# Shaping a minibinder against a winged-helix domain

A tyrosine sits in a loop of the target, a Ribonuclease R winged-helix domain-containing protein from Pseudomonadota. Around it, the binding site takes in acidic side chains, a partly hydrophobic helix and neighboring strands.

Target sequence: MGLAEHKREDRRLLILKALASENDYAISDMVIRSMLREYGHSESADTIRTDIAWLDEQGLVTSERVGVATVAIITDRGLDVANGHSIVPGVRRPRPGECNG

Starting binder: SNSEILRRYFRAQNRIFRKMKKNGPSRREVARIFAAFFADADNFPDASEKVKSLLKRFDISEDEFREFQSAFRDLMEEFDQ

Predicted structure:
């Protein structure tokens, strides 16, 4: 699997980590996009929305569309993945030291 | 590099979230409440009756909501164009 797949898997983990920092509260796709830009990932709005939809389908987030915004909140399973306690194909595995383990 | 707009936004959001967390809303209710706030972010001082009742329910002051709206508006102008 090539560079594009690695980038996608890394981006998905970063989205989960962003949501995990406020794990009981929703964050909009617009705010998530701004956070990822700070992490060096300049992604289109469509890319972020596609990732949120994929994460929702895997049960790692729940999402809801309100007007032009998509808001997402991490699930308990998504928290396990963000913290390295579970592995889901399609999401980069956190390295040892990224998570307190 | 310049994450001051994001820091201001999360400071304002977290102040509101801490008050909501004290009252114990479900995850779905949190998403619905936050969606209502996003829908009214540009409509201060004429926040909808839905938002006004949420502010009262969670003891969120008008100043706290105004700061959230302002921080969200600045974030939208800086990052989402």
């Amino acid at each position: 699997m090539g560079l594009a797949e690695h980038k996608r898997e890394d981006r998905r983990l970063l989205i989960l980590k962003a949501l995990a920092s406020e794990n009981d509260y929703a964050i909009s796709d617009m705010v998530i996009r701004s956070m990822l830009r700070e992490y060096g990932h300049s992604e289109s709005a469509d890319t972020i929305r596609t990732d949120i939809a994929w994460l929702d389908e895997q049960g790692l987030v729940t999402s809801e569309r309100v007007g032009v915004a998509t808001v997402a909140i991490i699930t308990d399973r998504g928290l396990d993945v963000a913290n390295g306690h579970s592995i889901v194909p399609g999401v980069r595995r956190p390295r040892p030291g990224e998570c307190n383990g | 590099s310049n994450s001051e707009i994001l820091r201001r936004y999360f400071r304002a959001q977290n102040r509101i979230f801490r008050k909501m967390k004290k009252n114990g809303p479900s995850r779905r209710e949190v998403a619905r409440i936050f969606a209502a706030f996003f829908a009214d972010a540009d409509n201060f001082p004429d926040a909808s009756e839905k938002v006004k009742s949420l502010l009262k329910r969670f003891d969120i002051s008008e100043d706290e909501f105004r700061e959230f709206q302002s921080a969200f508006r600045d974030l939208m102008e800086e990052f989402d164009q």

Binder helix 1 meets that tyrosine, Y25, and the target helix bearing V31 and M35. Binder helix 2 spans the loop and strands, while helix 4 lies along the target from M30 to R37. All structures and outcomes here come from computational prediction and assessment of the interface, not from measurement. Each mutant is compared with the parent sequence, the best design up to that point.

## F79L

Replacing F79 with leucine in binder helix 4 leaves the ranking about the same. The phenylalanine rests against target S34 and R37; leucine touches R33 and S34 and makes a backbone hydrogen bond to R37. Binder N2 also gains hydrogen bonds to target S34 and E38, but the replacement is not kept.

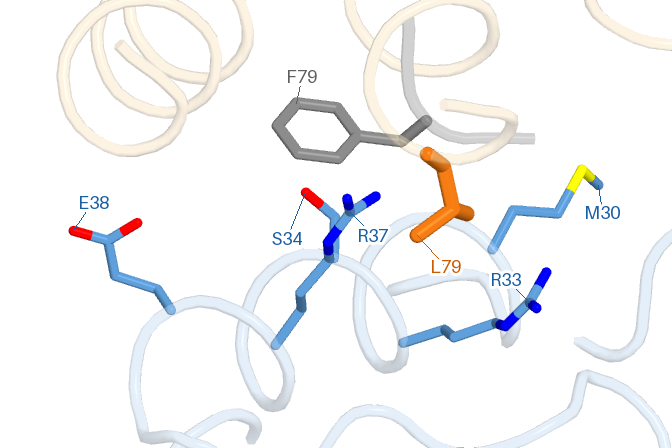
F79L near target R33, S34 and R37, with the old side chain gray, the new one orange and target residues blue. These views use one predicted model apiece and draw its polar contacts as dashes; the text goes by what most predictions agree on, which may be fewer bonds.

## M20W/R32Y

The mutant M20W/R32Y ranks lower. In the parent sequence, M20 in helix 1 has no stable target contact, and R32 in helix 2 only grazes target E64. The mutant cannot be placed reliably on the target, so contacts cannot explain the loss.

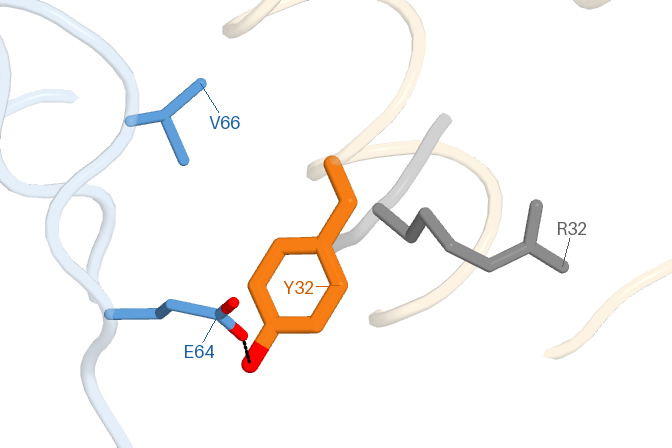
R32Y beside target E64 and V66.

## F38Y

Predicted affinity is essentially unchanged by F38Y in helix 2. Either ring lies against target S28 and V71, suggesting room for a hydroxyl in this pose. Binder R28 gains contacts with a target strand while L6 and F10 lose some of theirs. The parent sequence stays.

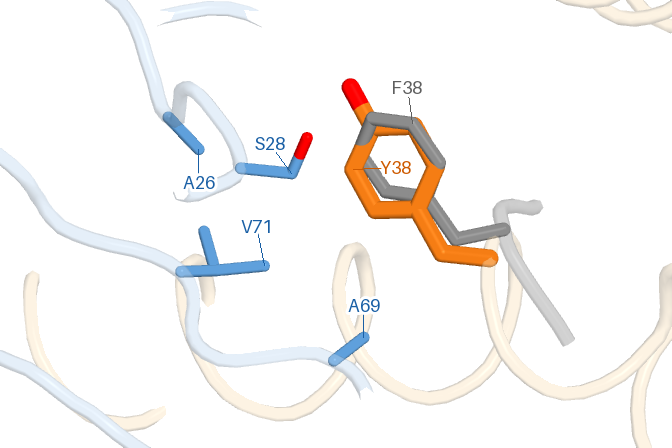
F38Y with target S28 and V71.

## F17Q/R32K

F17Q/R32K is predicted to bind better and becomes the parent sequence. In helix 1, glutamine preserves phenylalanine's contact with target Y25 and adds hydrogen bonds to the backbone of D24 and A26. An amide suits a loop whose backbone polar groups are available. In helix 2, K32 settles against target E64, which also gains a salt bridge from binder R28. Either replacement could be responsible.

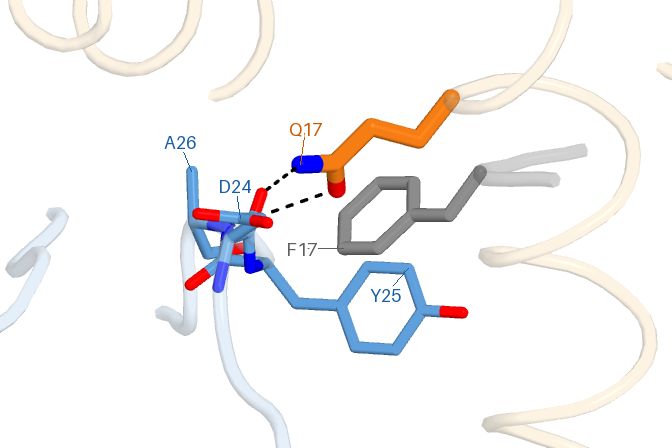
F17Q beside target D24, Y25 and A26.

## A35T

In helix 2, A35T is computed to be unfavorable. Alanine fits against target V66 and V71, whereas threonine reaches only V66, and the contacts that binder R28 and K32 have just gained with target E64 disappear. The branched side chain may hold the helix away from the strands.

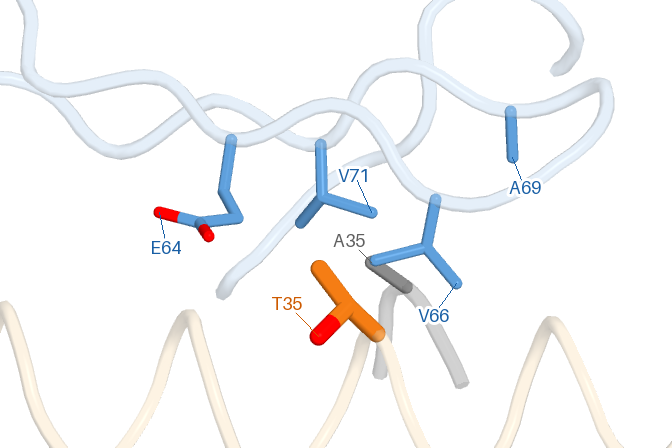
A35T with target E64, V66 and V71.

## F10T

The helix 1 replacement F10T ranks far lower. Phenylalanine sits among target E22, I27, V31 and M35, a largely hydrophobic patch. No dependable bound arrangement emerges for the mutant, but a small polar side chain would plausibly leave that patch poorly covered.

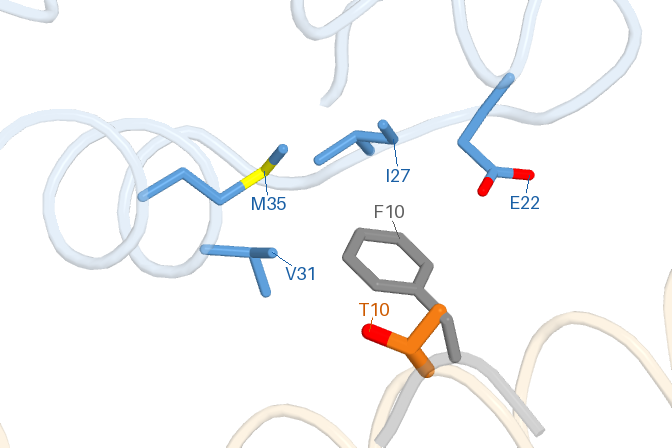
F10T among target E22, I27, V31 and M35.

## F10I/F72Y

Predicted affinity is lower for F10I/F72Y. Isoleucine gives up the patch that F10 covers and touches target Y25 instead. In helix 4, tyrosine at 72 keeps target V31 but loses M30. Both positions shed hydrophobic contact, so the cost cannot be assigned to either alone.

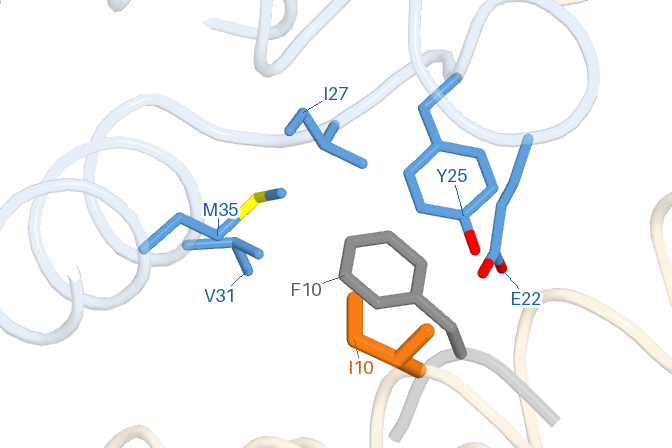
F10I with target Y25, I27, V31 and M35.

## V30R

With V30R in helix 2, the binder ranks far higher, and the replacement is carried forward. Valine only brushes target A26; arginine reaches I73 and donates a hydrogen bond to the D24 backbone. Its length and positive charge probably suit this acidic loop. Nearby, binder N14 switches its hydrogen bond from target Y25 to E22, while binder Q17 and R27 lose bonds to the backbones of target D24 and I74, respectively.

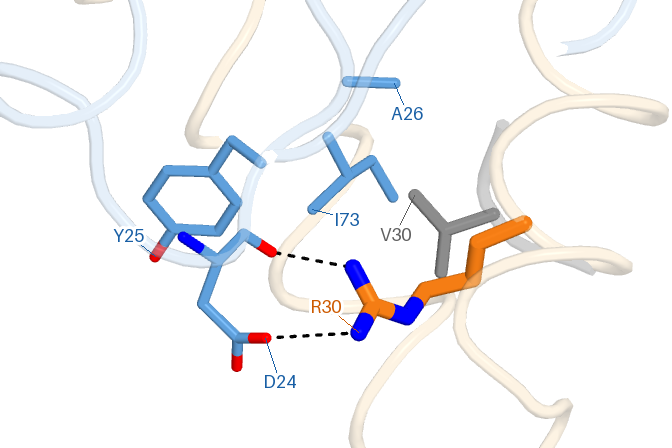
V30R near target D24, A26 and I73.

## M76V

M76V, in helix 4, is predicted to bind much worse. Both side chains touch target M30, so the local contacts do not explain the drop. Farther away, binder N14 and Q17 lose hydrogen bonds to target E22 and A26, hinting that the shorter, branched valine shifts the whole binder.

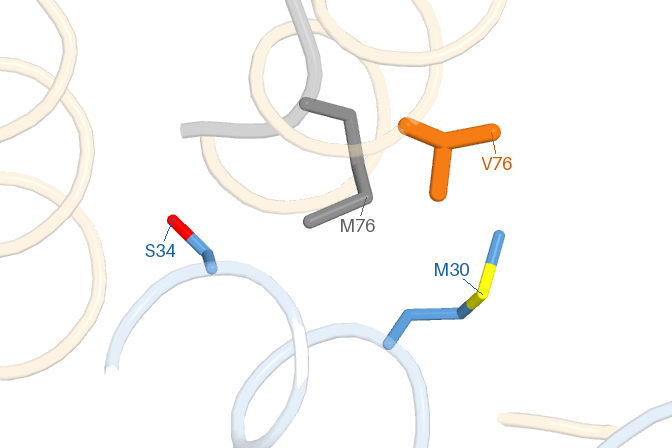
M76V beside target M30 and S34.

## N2E

Near the start of helix 1, N2E is computed to be strongly unfavorable. Asparagine forms a hydrogen bond with target E38, whereas glutamate puts a negative charge beside that carboxylate. Trading a bond for repulsion is the likely cause, and some contacts with the target loop also vanish.

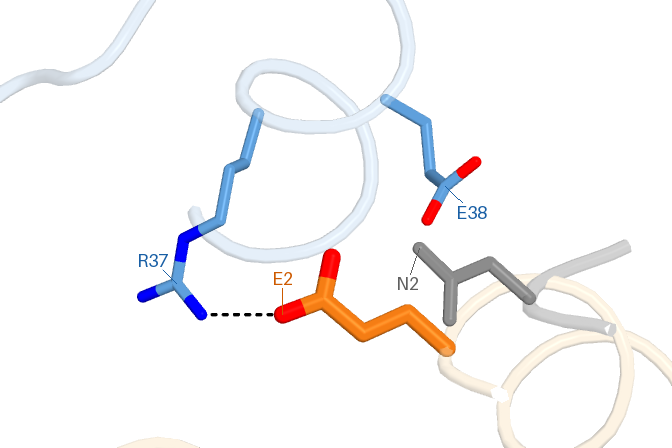
N2E near target R37 and E38.

## F38Y with F17Q/V30R/R32K in place

On this parent sequence, F38Y ranks far lower. F38 now reaches target M30 and A69 as well as S28 and V71, but tyrosine retains only S28 and V71. The replacement that is neutral in the starting binder may cost more here because there is more hydrophobic contact to lose.

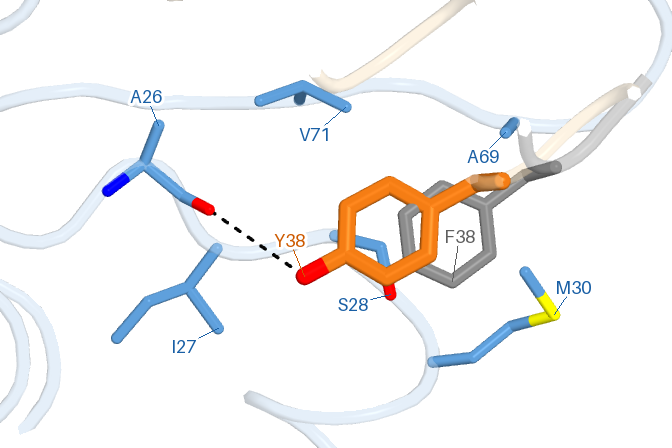
F38Y among target S28, M30, A69 and V71.

## Q13S

Predicted affinity is higher with Q13S in helix 1, and it joins the parent sequence. Glutamine donates a hydrogen bond to the backbone of target A26, while serine hardly reaches that residue. The contacts do not explain the gain, a reminder that a modelled hydrogen bond need not be a net benefit.

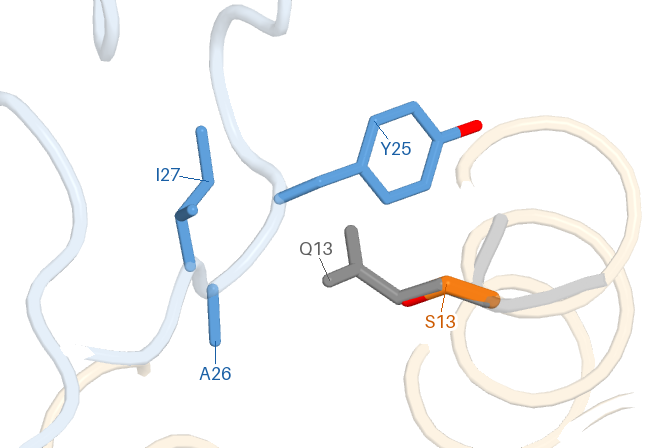
Q13S beside target Y25, A26 and I27.

## F38Y/F72Y

The pair F38Y/F72Y is inferior by the score. Both rings lose target M30, and position 38 also loses A69, although binder F79 picks up M30 and R33. Hydroxyl groups may be awkward on this nonpolar surface, but the separate effect of F72Y is unknown.

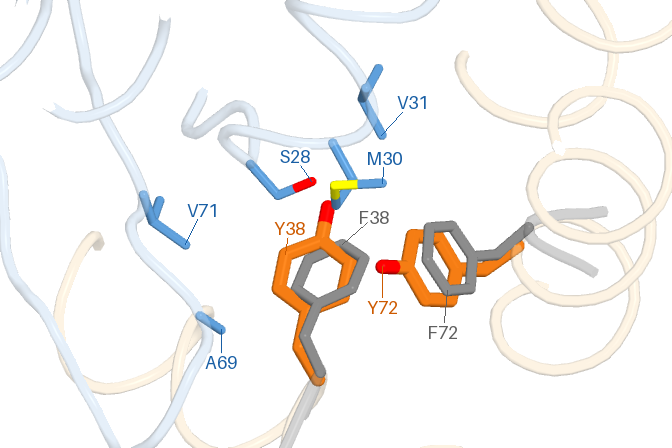
F38Y/F72Y around target M30, V31 and A69.

## F10L/F38Y

F10L/F38Y is predicted to bind worse. Leucine keeps target E22 but loses I27, V31 and M35, while Y38 this time preserves the contacts of F38. That pattern points toward position 10, though F38Y can be costly alone and may contribute.

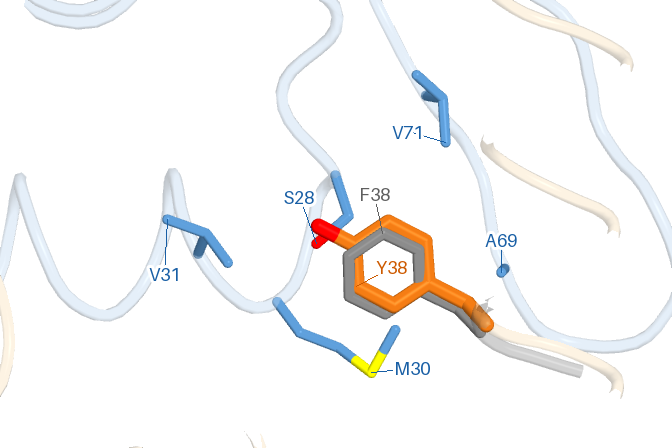
F38Y with target S28, M30, A69 and V71.

## F79L with Q13S/F17Q/V30R/R32K in place

F79L again ranks about level with the parent sequence and is not adopted. Leucine exchanges target S34 for R33 while keeping the contact and backbone hydrogen bond with R37. An aromatic ring appears dispensable here.

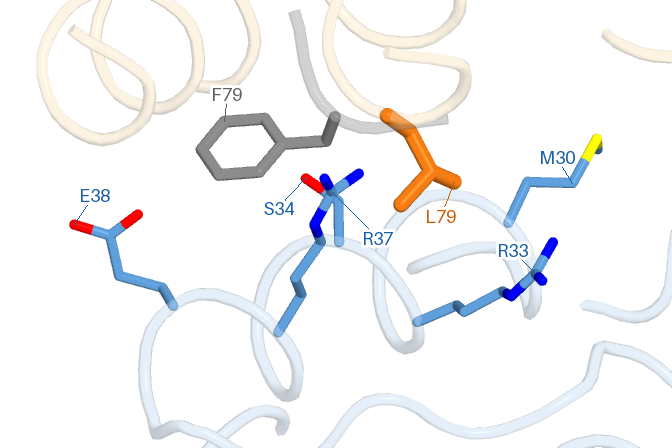
F79L beside target R33, S34 and R37.

## L6F/Q17L

For L6F/Q17L, both in helix 1, predicted affinity is much lower. F6 keeps leucine's contacts with target M35 and E38 and adds S34. L17 only skims target Y25 and A26, and its side chain cannot replace glutamine's hydrogen bond. Binder R30 also loses its bond to the target D24 backbone. A loosened hold on the loop is a plausible cause, though neither replacement is tested alone.

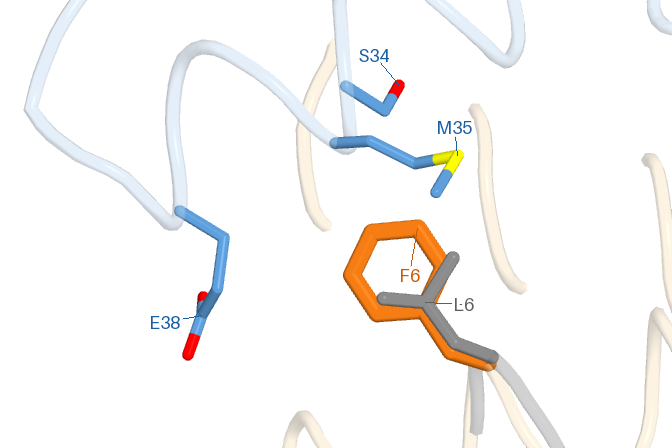
L6F near target S34, M35 and E38.

## N14R/F79L

N14R/F79L is computed to be roughly neutral, leaving the parent sequence in place. In helix 1, arginine turns the hydrogen bond with target E22 into a salt bridge and still touches Y25. L79 keeps target S34 and the backbone bond to R37, but no longer nestles against R37. Contacts lost by binder L6, K21 and L75 may offset the new charge pair.

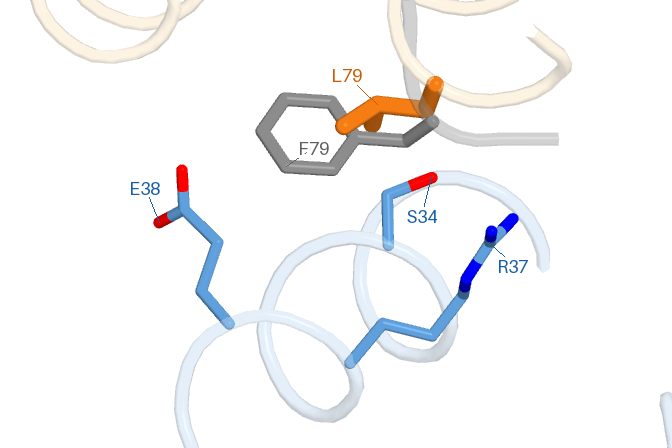
F79L with target S34, R37 and E38.

## L75F

The helix 4 mutant L75F ranks far lower. Phenylalanine retains leucine's contacts with target V31 and S34 and adds M30. However, binder L6 loses contact with target E38, and binder R28 and A31 no longer lie snugly against target E64. The larger ring may wedge the surfaces apart.

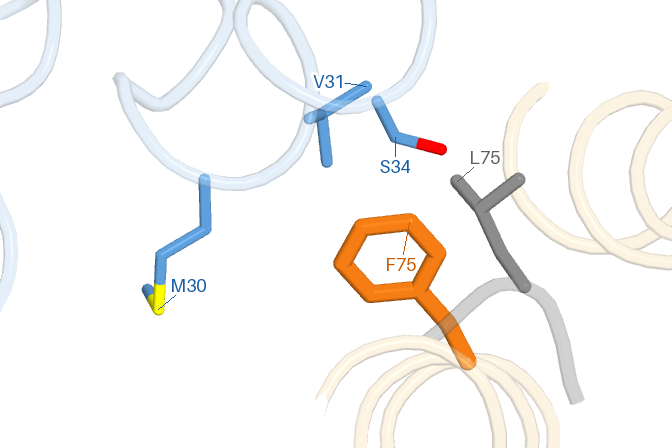
L75F beside target M30, V31 and S34.

## Q13S/F17Q/V30R/R32K

The best design carries Q13S/F17Q/V30R/R32K. It ranks far higher than the starting binder, and its interface is predicted with confidence.

Final sequence: SNSEILRRYFRASNRIQRKMKKNGPSRRERAKIFAAFFADADNFPDASEKVKSLLKRFDISEDEFREFQSAFRDLMEEFDQ

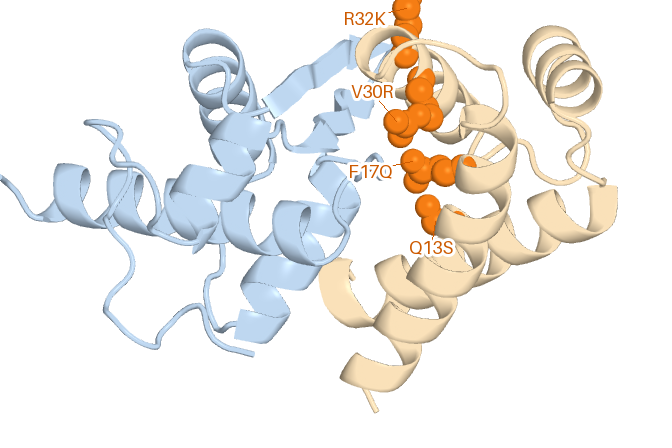
The final complex, with the target pale blue, the binder pale orange and side chains that differ from the start as orange spheres.

## What this target wants from a binder

The predictions favor a closely fitted hydrophobic center: binder F10 over target I27, V31 and M35, and binder F38, F72, L75 and M76 around target M30 and V31. Alanine at binder position 35 suits the close approach to target V66 and V71, while position 79 accepts phenylalanine or leucine.

Around that center, they favor hydrogen bond donors and positive charges facing the target's loop backbone and acids. Binder Q17 bonds to the backbone of target A26, and binder K21, R27 and R30 form salt bridges with target D24. Binder R28 and K32 meet target E64, and a neutral N2 pairs with target E38. Serine is preferred to glutamine at binder position 13.

On the binder, the predictions argue against negative charge at 2, smaller side chains at 10, extra bulk at 35 or 75, valine at 76, and tyrosine at 38 once that position reaches target M30 and A69.